# Mutating a minibinder against an ESAT-6-like protein

Target, an ESAT-6-like protein from Bacillales: MNSSHVRALARVFQTASDDIKTEEFKLKQSVQNHADEWKGKARDKFDSALEEAGVLFQRHSDNLYNISRELESAANEVDRVREEIERQRELERLARLKER

Starting 94-residue minibinder: EDEEELEERILRRLRRSFRKNLRKVFRASMEELLSADDPDERIYRILRRAFRFWVEFGSDLGPDFRDLRDLAREFLEEFEEEYERRRRRRRRRR

Backbone model:
């Protein structure tokens, strides 16, 4: 397993999280211009729908960000394991040389 | 402009955005799985959890997001099947 590949994957998840935040901002901007035209019950229903959409965007982006962070942590562990395997192989190589 | 039309536009934008995001993440995750000679179980569990989130997320949103849920479920099943197939083959070669 190559830790640089895992880090590249973590960046894909981070970018995906950022894209969701951007889409949320764009949606709120595009609909806010119409909100001032509505009053009373229609305005309340619109506000509720937009708030619910915001919760969904936030849950989505938070999950992607958390996965990105977990992948970064896993990449660090891959590096530690790889270093241990290399030390073990070096010891084995030296031991085989001593046999003769 | 009709409130109902604006709500439908909001739903369409949400569905499109989440679907595009899901496809991007799946493509990258599968490429990582397929590129490894010995896929790391910890990386696999992290990615599986991400796809399980998408299935549950789509399920919680009701019928308007059924296509998203179904796509996420297909991706999760394909990802799990590929990992298990690779893992079983390695065990048999020992």
């Amino acid at each position: 397993m190559n830790s640089s590949h895992v880090r590249a994957l973590a960046r894909v998840f981070q970018t995906a999280s950022d894209d969701i935040k951007t889409e949320e901002f764009k949606l709120k901007q595009s609909v806010q211009n119409h909100a001032d035209e509505w009053k009373g019950k229609a305005r309340d229903k619109f506000d509720s729908a937009l708030e619910e959409a915001g919760v969904l965007f936030q849950r989505h982006s938070d999950n992607l960000y958390n996965i990105s962070r977990e992948l970064e942590s896993a990449a660090n562990e891959v590096d530690r394991v790889r270093e241990e395997i290399e030390r073990q192989r070096e010891l084995e190589r030296l031991a085989r040389l001593k046999e003769r | 402009e009709d409130e109902e039309e604006l709500e439908e536009r909001i739903l369409r934008r949400l569905r499109r955005s989440f679907r595009k995001n899901l496809r991007k993440v799946f493509r990258a995750s599968m490429e990582e799985l397929l590129s490894a000679d010995d896929p790391d179980e910890r990386i696999y569990r992290i990615l599986r959890r991400a796809f399980r989130f998408w299935v549950e997320f789509g399920s919680d949103l009701g019928p308007d997001f059924r296509d998203l849920r179904d796509l996420a479920r297909e991706f999760l099943e394909e990802f799990e099947e590929e990992y298990e197939r690779r893992r079983r083959r390695r065990r048999r070669r020992r």

The site is a largely helical target surface, with hydrophobic residues such as Leu9, Phe13, Leu27, Leu56 and Ile67 among charged ones such as Asp19, Glu23, Arg59 and Glu70. Two binder helices lie along it, the first beginning beside target Trp38. All structures and outcomes here are model predictions, and experiments might disagree. Each variant mutates the incumbent, the best binder so far, and is compared with it.

## Variant 1: K24R and P39Q

With K24R and P39Q, predicted binding is unchanged. Arginine preserves the first-helix lysine's salt bridge to target Asp19 and its contact with Val12. The loop proline only grazes target Met1, so little is lost when glutamine makes no lasting contact.

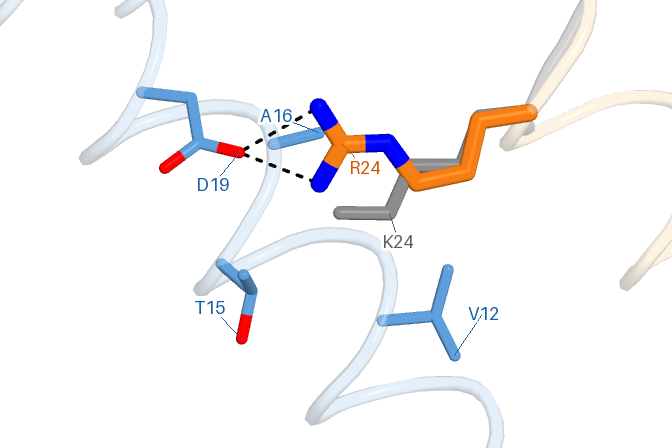
K24R near target Val12 and Asp19, with the old side chain gray, the new one orange and target residues blue. These views use one predicted model apiece and draw its polar contacts as dashes; a bond that most other predictions lack is treated as absent in the text.

## Variant 2: D2N

D2N makes no appreciable difference in silico. Both side chains merely brush target Trp38, suggesting that the charge at this loop position matters little. The starting design remains the incumbent.

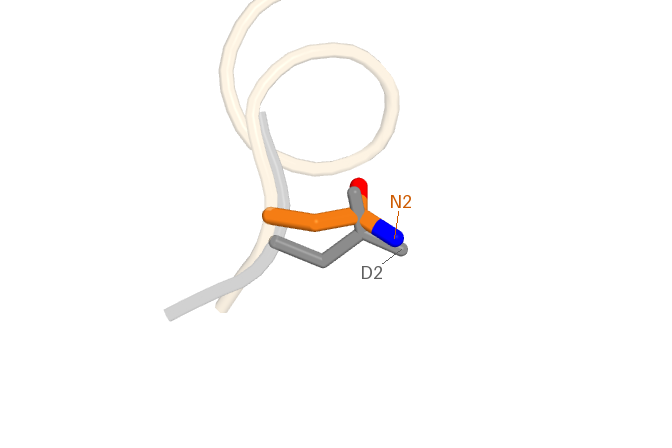
D2N, with no target residue close enough to draw.

## Variant 3: F18Y and N21F

The F18Y and N21F pair is computed to be strongly unfavorable. In the incumbent's first helix, Phe18 nestles among target Ile20, Leu56, Phe57 and His60, while Asn21 hydrogen-bonds to His60 and the Ala16 backbone. The variant cannot be placed reliably on the target. A buried hydroxyl or an oversized ring could be responsible, but the two are not separated.

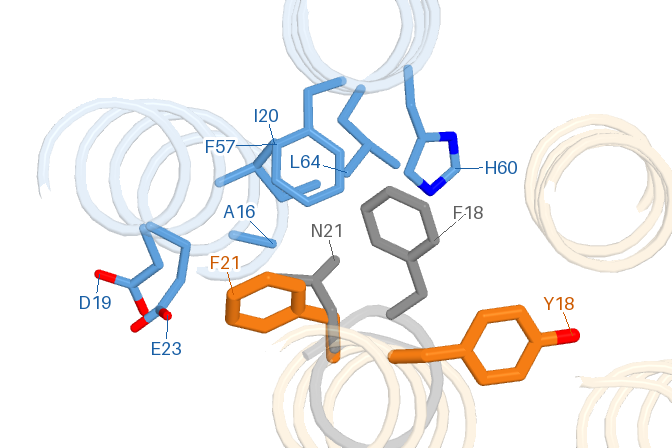
F18Y and N21F near target Ala16, Ile20, Phe57 and His60.

## Variant 4: P39V

P39V leaves predicted binding about level. Valine rests against target Met1 more fully than proline does, but this peripheral contact appears to be worth little, and the mutation is not kept.

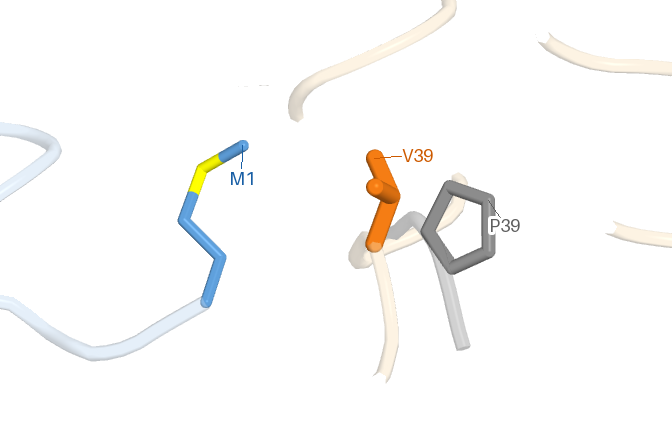
P39V beside target Met1.

## Variant 5: F18I and K24N

Together, F18I and K24N give a poorer predicted binder. Of the phenylalanine's partners, the smaller Ile18 reaches only target His60, and neutral Asn24 gives up the salt bridge to target Asp19. Either loss could contribute.

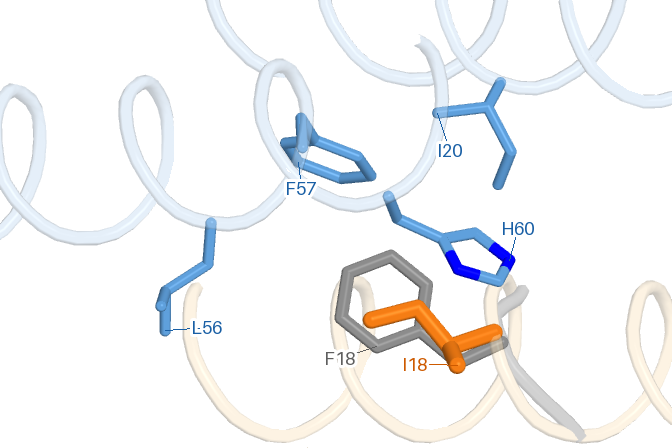
F18I among target Ile20, Leu56, Phe57 and His60.

## Variant 6: E1I

E1I performs much like the incumbent in silico and is set aside. Isoleucine lies against target Trp38, which glutamate hardly reaches. A mobile chain end may gain little from such packing.

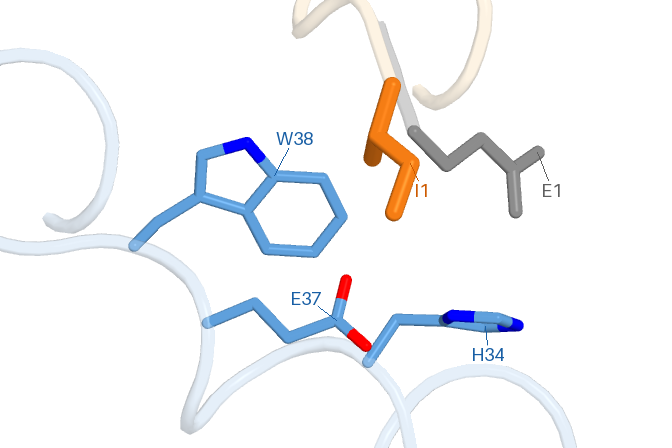
E1I near target His34, Glu37 and Trp38.

## Variant 7: E3M and I43V

With E3M and I43V, the modelled interface improves greatly, and both are carried forward. At the start of the first helix, Met3 retains glutamate's contacts with target Trp38 and Lys45 and trades Ala42 for Phe46. A flexible, nonpolar chain plausibly suits these aromatic neighbors.

In the second helix, Val43 keeps target Val6 but releases Leu71. Binder Arg13 and Arg16 also gain salt bridges to target Glu23. Neither mutation can be credited alone.

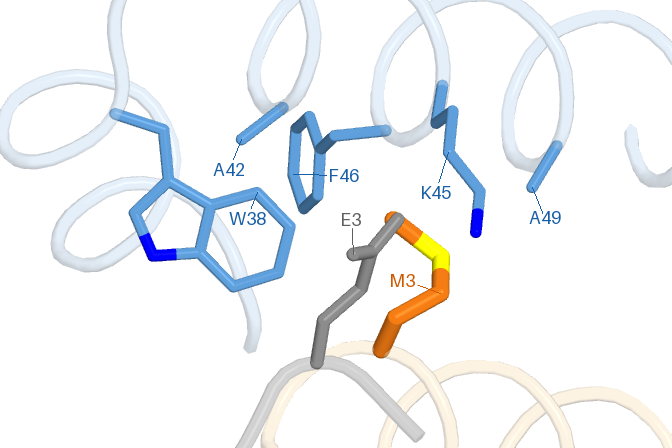
E3M near target Trp38, Ala42, Lys45 and Phe46.

## Variant 8: D2Y and D60W

Combining D2Y with D60W sharply reduces predicted binding. Tyr2 touches target Trp38, as aspartate now does. In the second helix, Trp60 lies against target Leu56 and Arg59 but cannot replace the aspartate's salt bridge to Arg59. That loss is a possible cause, though the tyrosine may share responsibility.

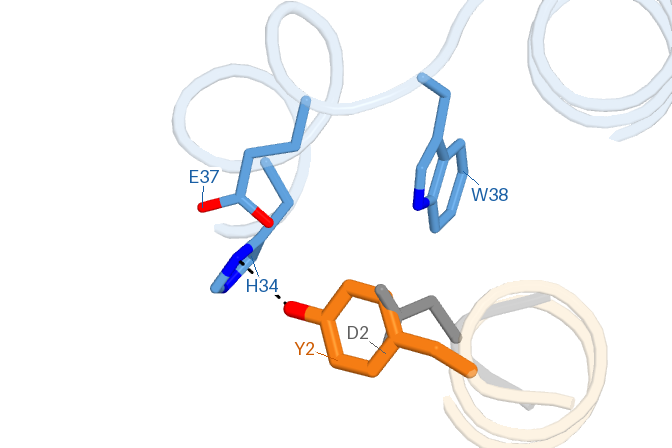
D2Y near target His34, Glu37 and Trp38.

## Variant 9: F57Q

F57Q underperforms badly in silico. Binder Phe57, in the second helix, covers target Leu56, Arg59 and His60. Glutamine hydrogen-bonds to Arg59 but abandons the other two, suggesting that a polar bond is a poor exchange for the ring's broad nonpolar face.

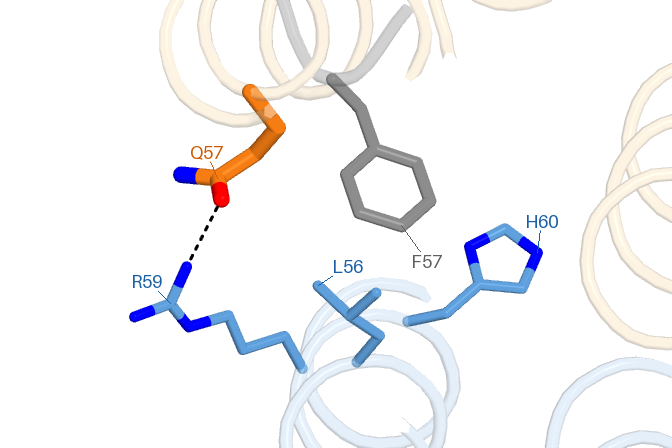
F57Q beside target Leu56, Arg59 and His60.

## Variant 10: D60P

The modelled interface deteriorates markedly with D60P. The salt bridge to target Arg59 disappears, and proline makes no persistent contact. Lacking a backbone amide hydrogen, it may also distort the helix, so charge need not be the whole explanation.

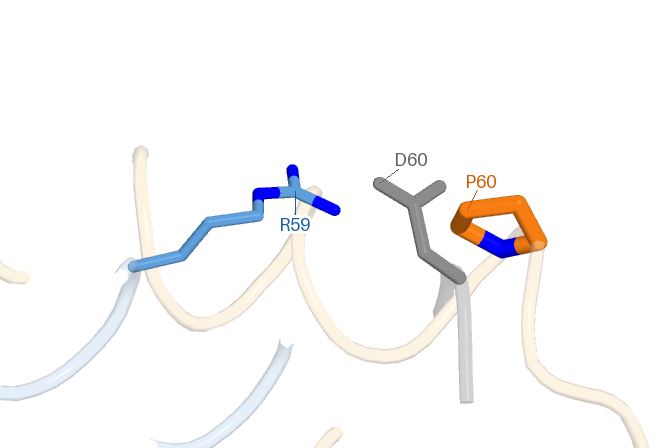
D60P beside target Arg59.

## Variant 11: D2I and F57E

D2I with F57E yields a far poorer predicted binder. Ile2 maintains the contact with target Trp38. Glu57 forms a salt bridge to target Arg59 but leaves Leu56 and His60. The resemblance to F57Q points to the missing ring as the likelier cause.

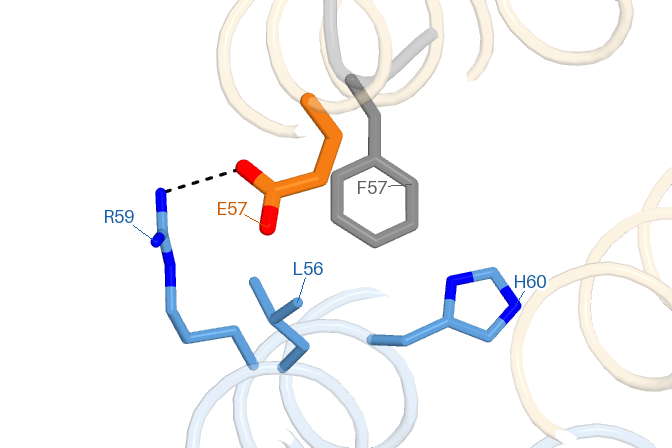
F57E beside target Leu56, Arg59 and His60.

## Variant 12: I10K

I10K is computed to be highly unfavorable. Ile10, in the first helix, meets target Leu27 and Ala53, whereas lysine hydrogen-bonds to target Ser30. Binder Met3 also loses target Lys45 and Phe46. A charge on this nonpolar patch probably unsettles the neighboring packing.

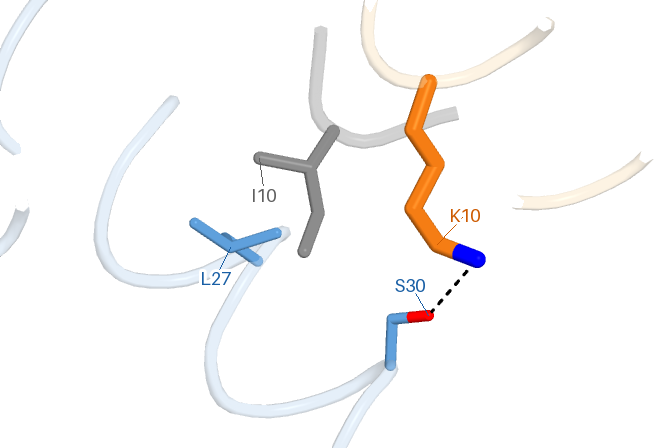
I10K near target Leu27 and Ser30, with the old binder laid onto the new pose.

## Variant 13: V43Y

Predicted binding falls steeply with V43Y. Valine touches target Val6, and tyrosine extends to Met1, Ala74 and Val78 as well. These added contacts do not explain the result. Since isoleucine and valine both fit here, the ring may be too bulky to let the helix settle.

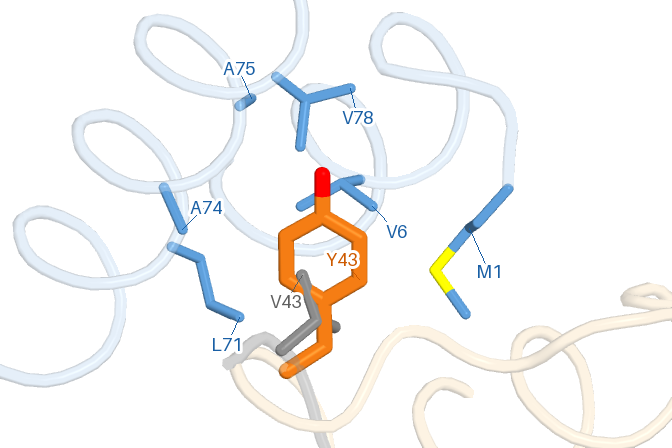
V43Y among target Met1, Val6, Ala74 and Val78.

## Variant 14: D2A and L47K

The variant carrying D2A and L47K underperforms by a wide margin in silico. Ala2 still touches target Trp38. Leu47, in the second helix, sits among target Leu9, Phe13 and Leu71, of which lysine retains only Leu9. Introducing charge into this hydrophobic cluster is the more plausible cause, although it is not tested alone.

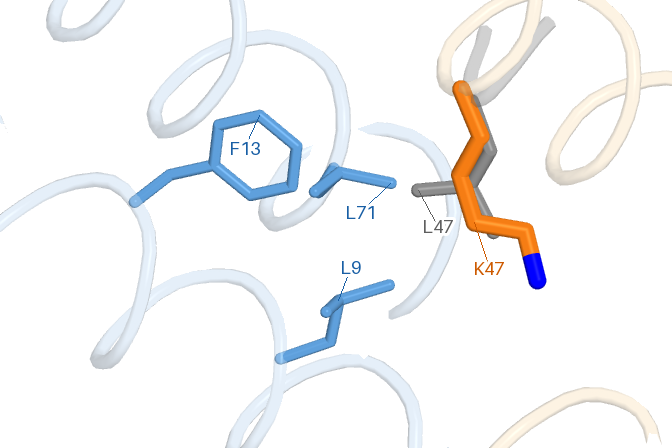
L47K among target Leu9, Phe13 and Leu71.

## Variant 15: M3Y

M3Y reduces predicted binding. Tyrosine keeps target Trp38 and Phe46 but loses Lys45. Its rigid ring may adapt to this aromatic corner less readily than methionine, which stays in the incumbent.

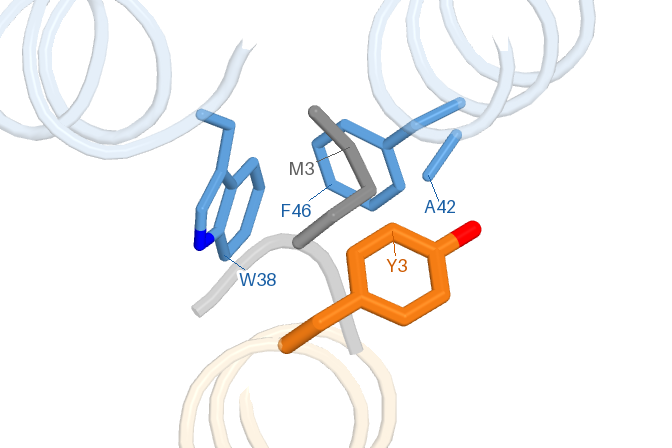
M3Y near target Trp38, Ala42 and Phe46, with the old binder laid onto the new pose.

## Variant 16: N21M

N21M outperforms the incumbent in silico and is carried forward. Asn21 here touches target Ala16 and Ile20, without the hydrogen bonds seen at the start. Methionine lies along target Asp19 and Ile20, while binder Leu6 gains target His34 and Trp38. A pliable nonpolar chain may cover Ile20 better than an amide does.

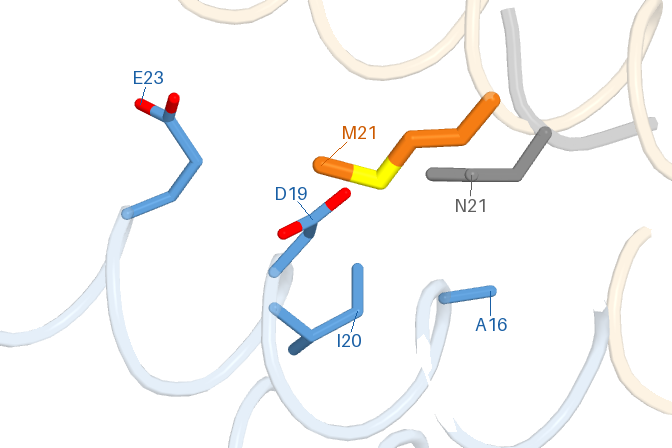
N21M near target Ala16, Asp19, Ile20 and Glu23.

## Variant 17: K20R

K20R is computed to be neutral and is not adopted. Neither side chain steadily engages the target from this first-helix position, and the positive charge is conserved.

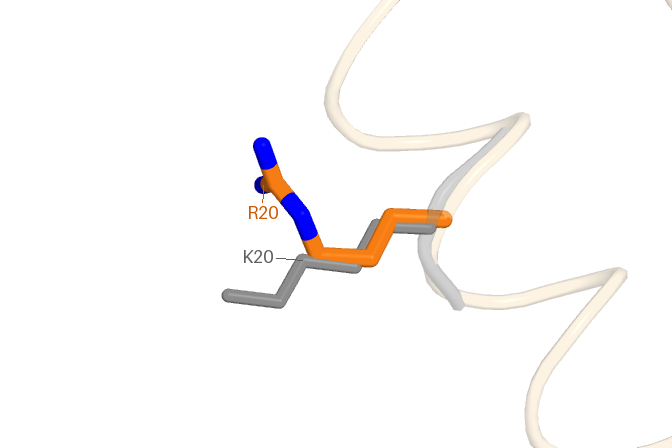
K20R, with no target residue near enough to show.

## Variant 18: M21N and K24R

With M21N and K24R, predicted binding is greatly reduced. Asn21 regains hydrogen bonds to target His60 and the Ala16 backbone. Arg24 forms a salt bridge to target Asp19, where lysine only skims Val12. Despite these bonds, binder Ser17 loses its hydrogen bond to target Glu23, and Met3 loses target Ala42. Removing methionine probably contributes, given variant 16, but arginine's share is not isolated.

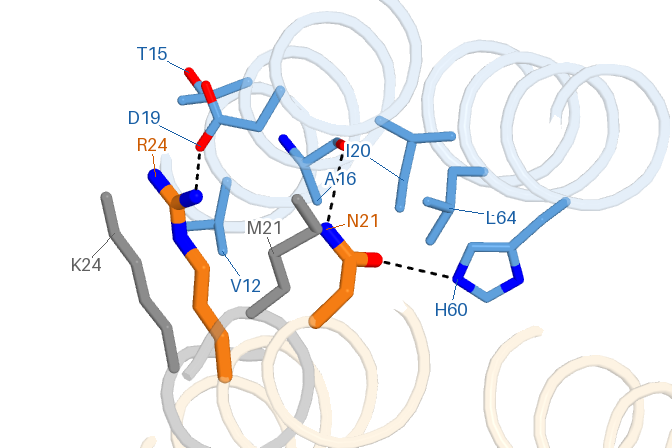
M21N and K24R near target Ala16, Asp19, Ile20 and His60.

## The final design

The best design is variant 16, which carries E3M, N21M and I43V. It is a far better predicted binder than the start, with a confidently modelled interface.

Final sequence: EDMEELEERILRRLRRSFRKMLRKVFRASMEELLSADDPDERVYRILRRAFRFWVEFGSDLGPDFRDLRDLAREFLEEFEEEYERRRRRRRRRR

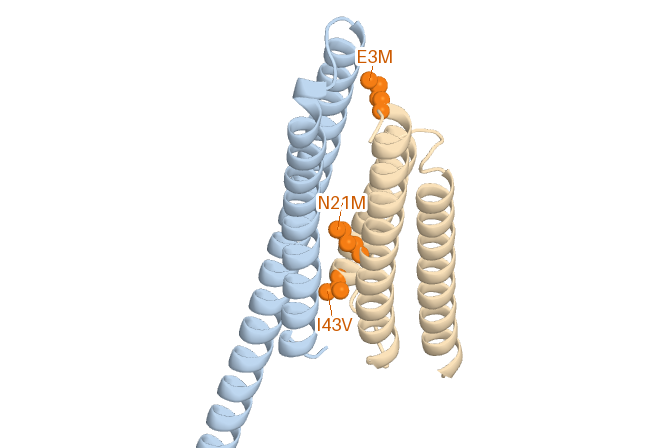
The final complex, with the target pale blue, the binder pale orange and side chains that differ from the start as orange spheres.

## What this target wants

The predictions favor nonpolar coverage along both binder helices. In the first, they prefer flexible methionine at position 3, against target Trp38 and Phe46, and at position 21, against target Ile20. Position 10 suits an aliphatic side chain facing target Leu27. Phenylalanine is favored at 18, beside target Ile20 and Phe57, though its replacements are tested only alongside other mutations.

In the second helix, the predictions favor a compact side chain at 43, near target Val6; leucine at 47, among target Leu9, Phe13 and Leu71; and phenylalanine at 57, over target Leu56 and His60. Aspartate at 60 fares better than the alternatives tried, although its salt bridge is absent from the final model. Changes at binder positions 1, 2, 20 and 39 offer no evident gain.

The changes to avoid, by these predictions, are charged or polar groups at binder positions 10, 47 and 57, a bulky ring at 3 or 43, and proline at 60. In these models, a new hydrogen bond or salt bridge does not make up for lost hydrophobic packing.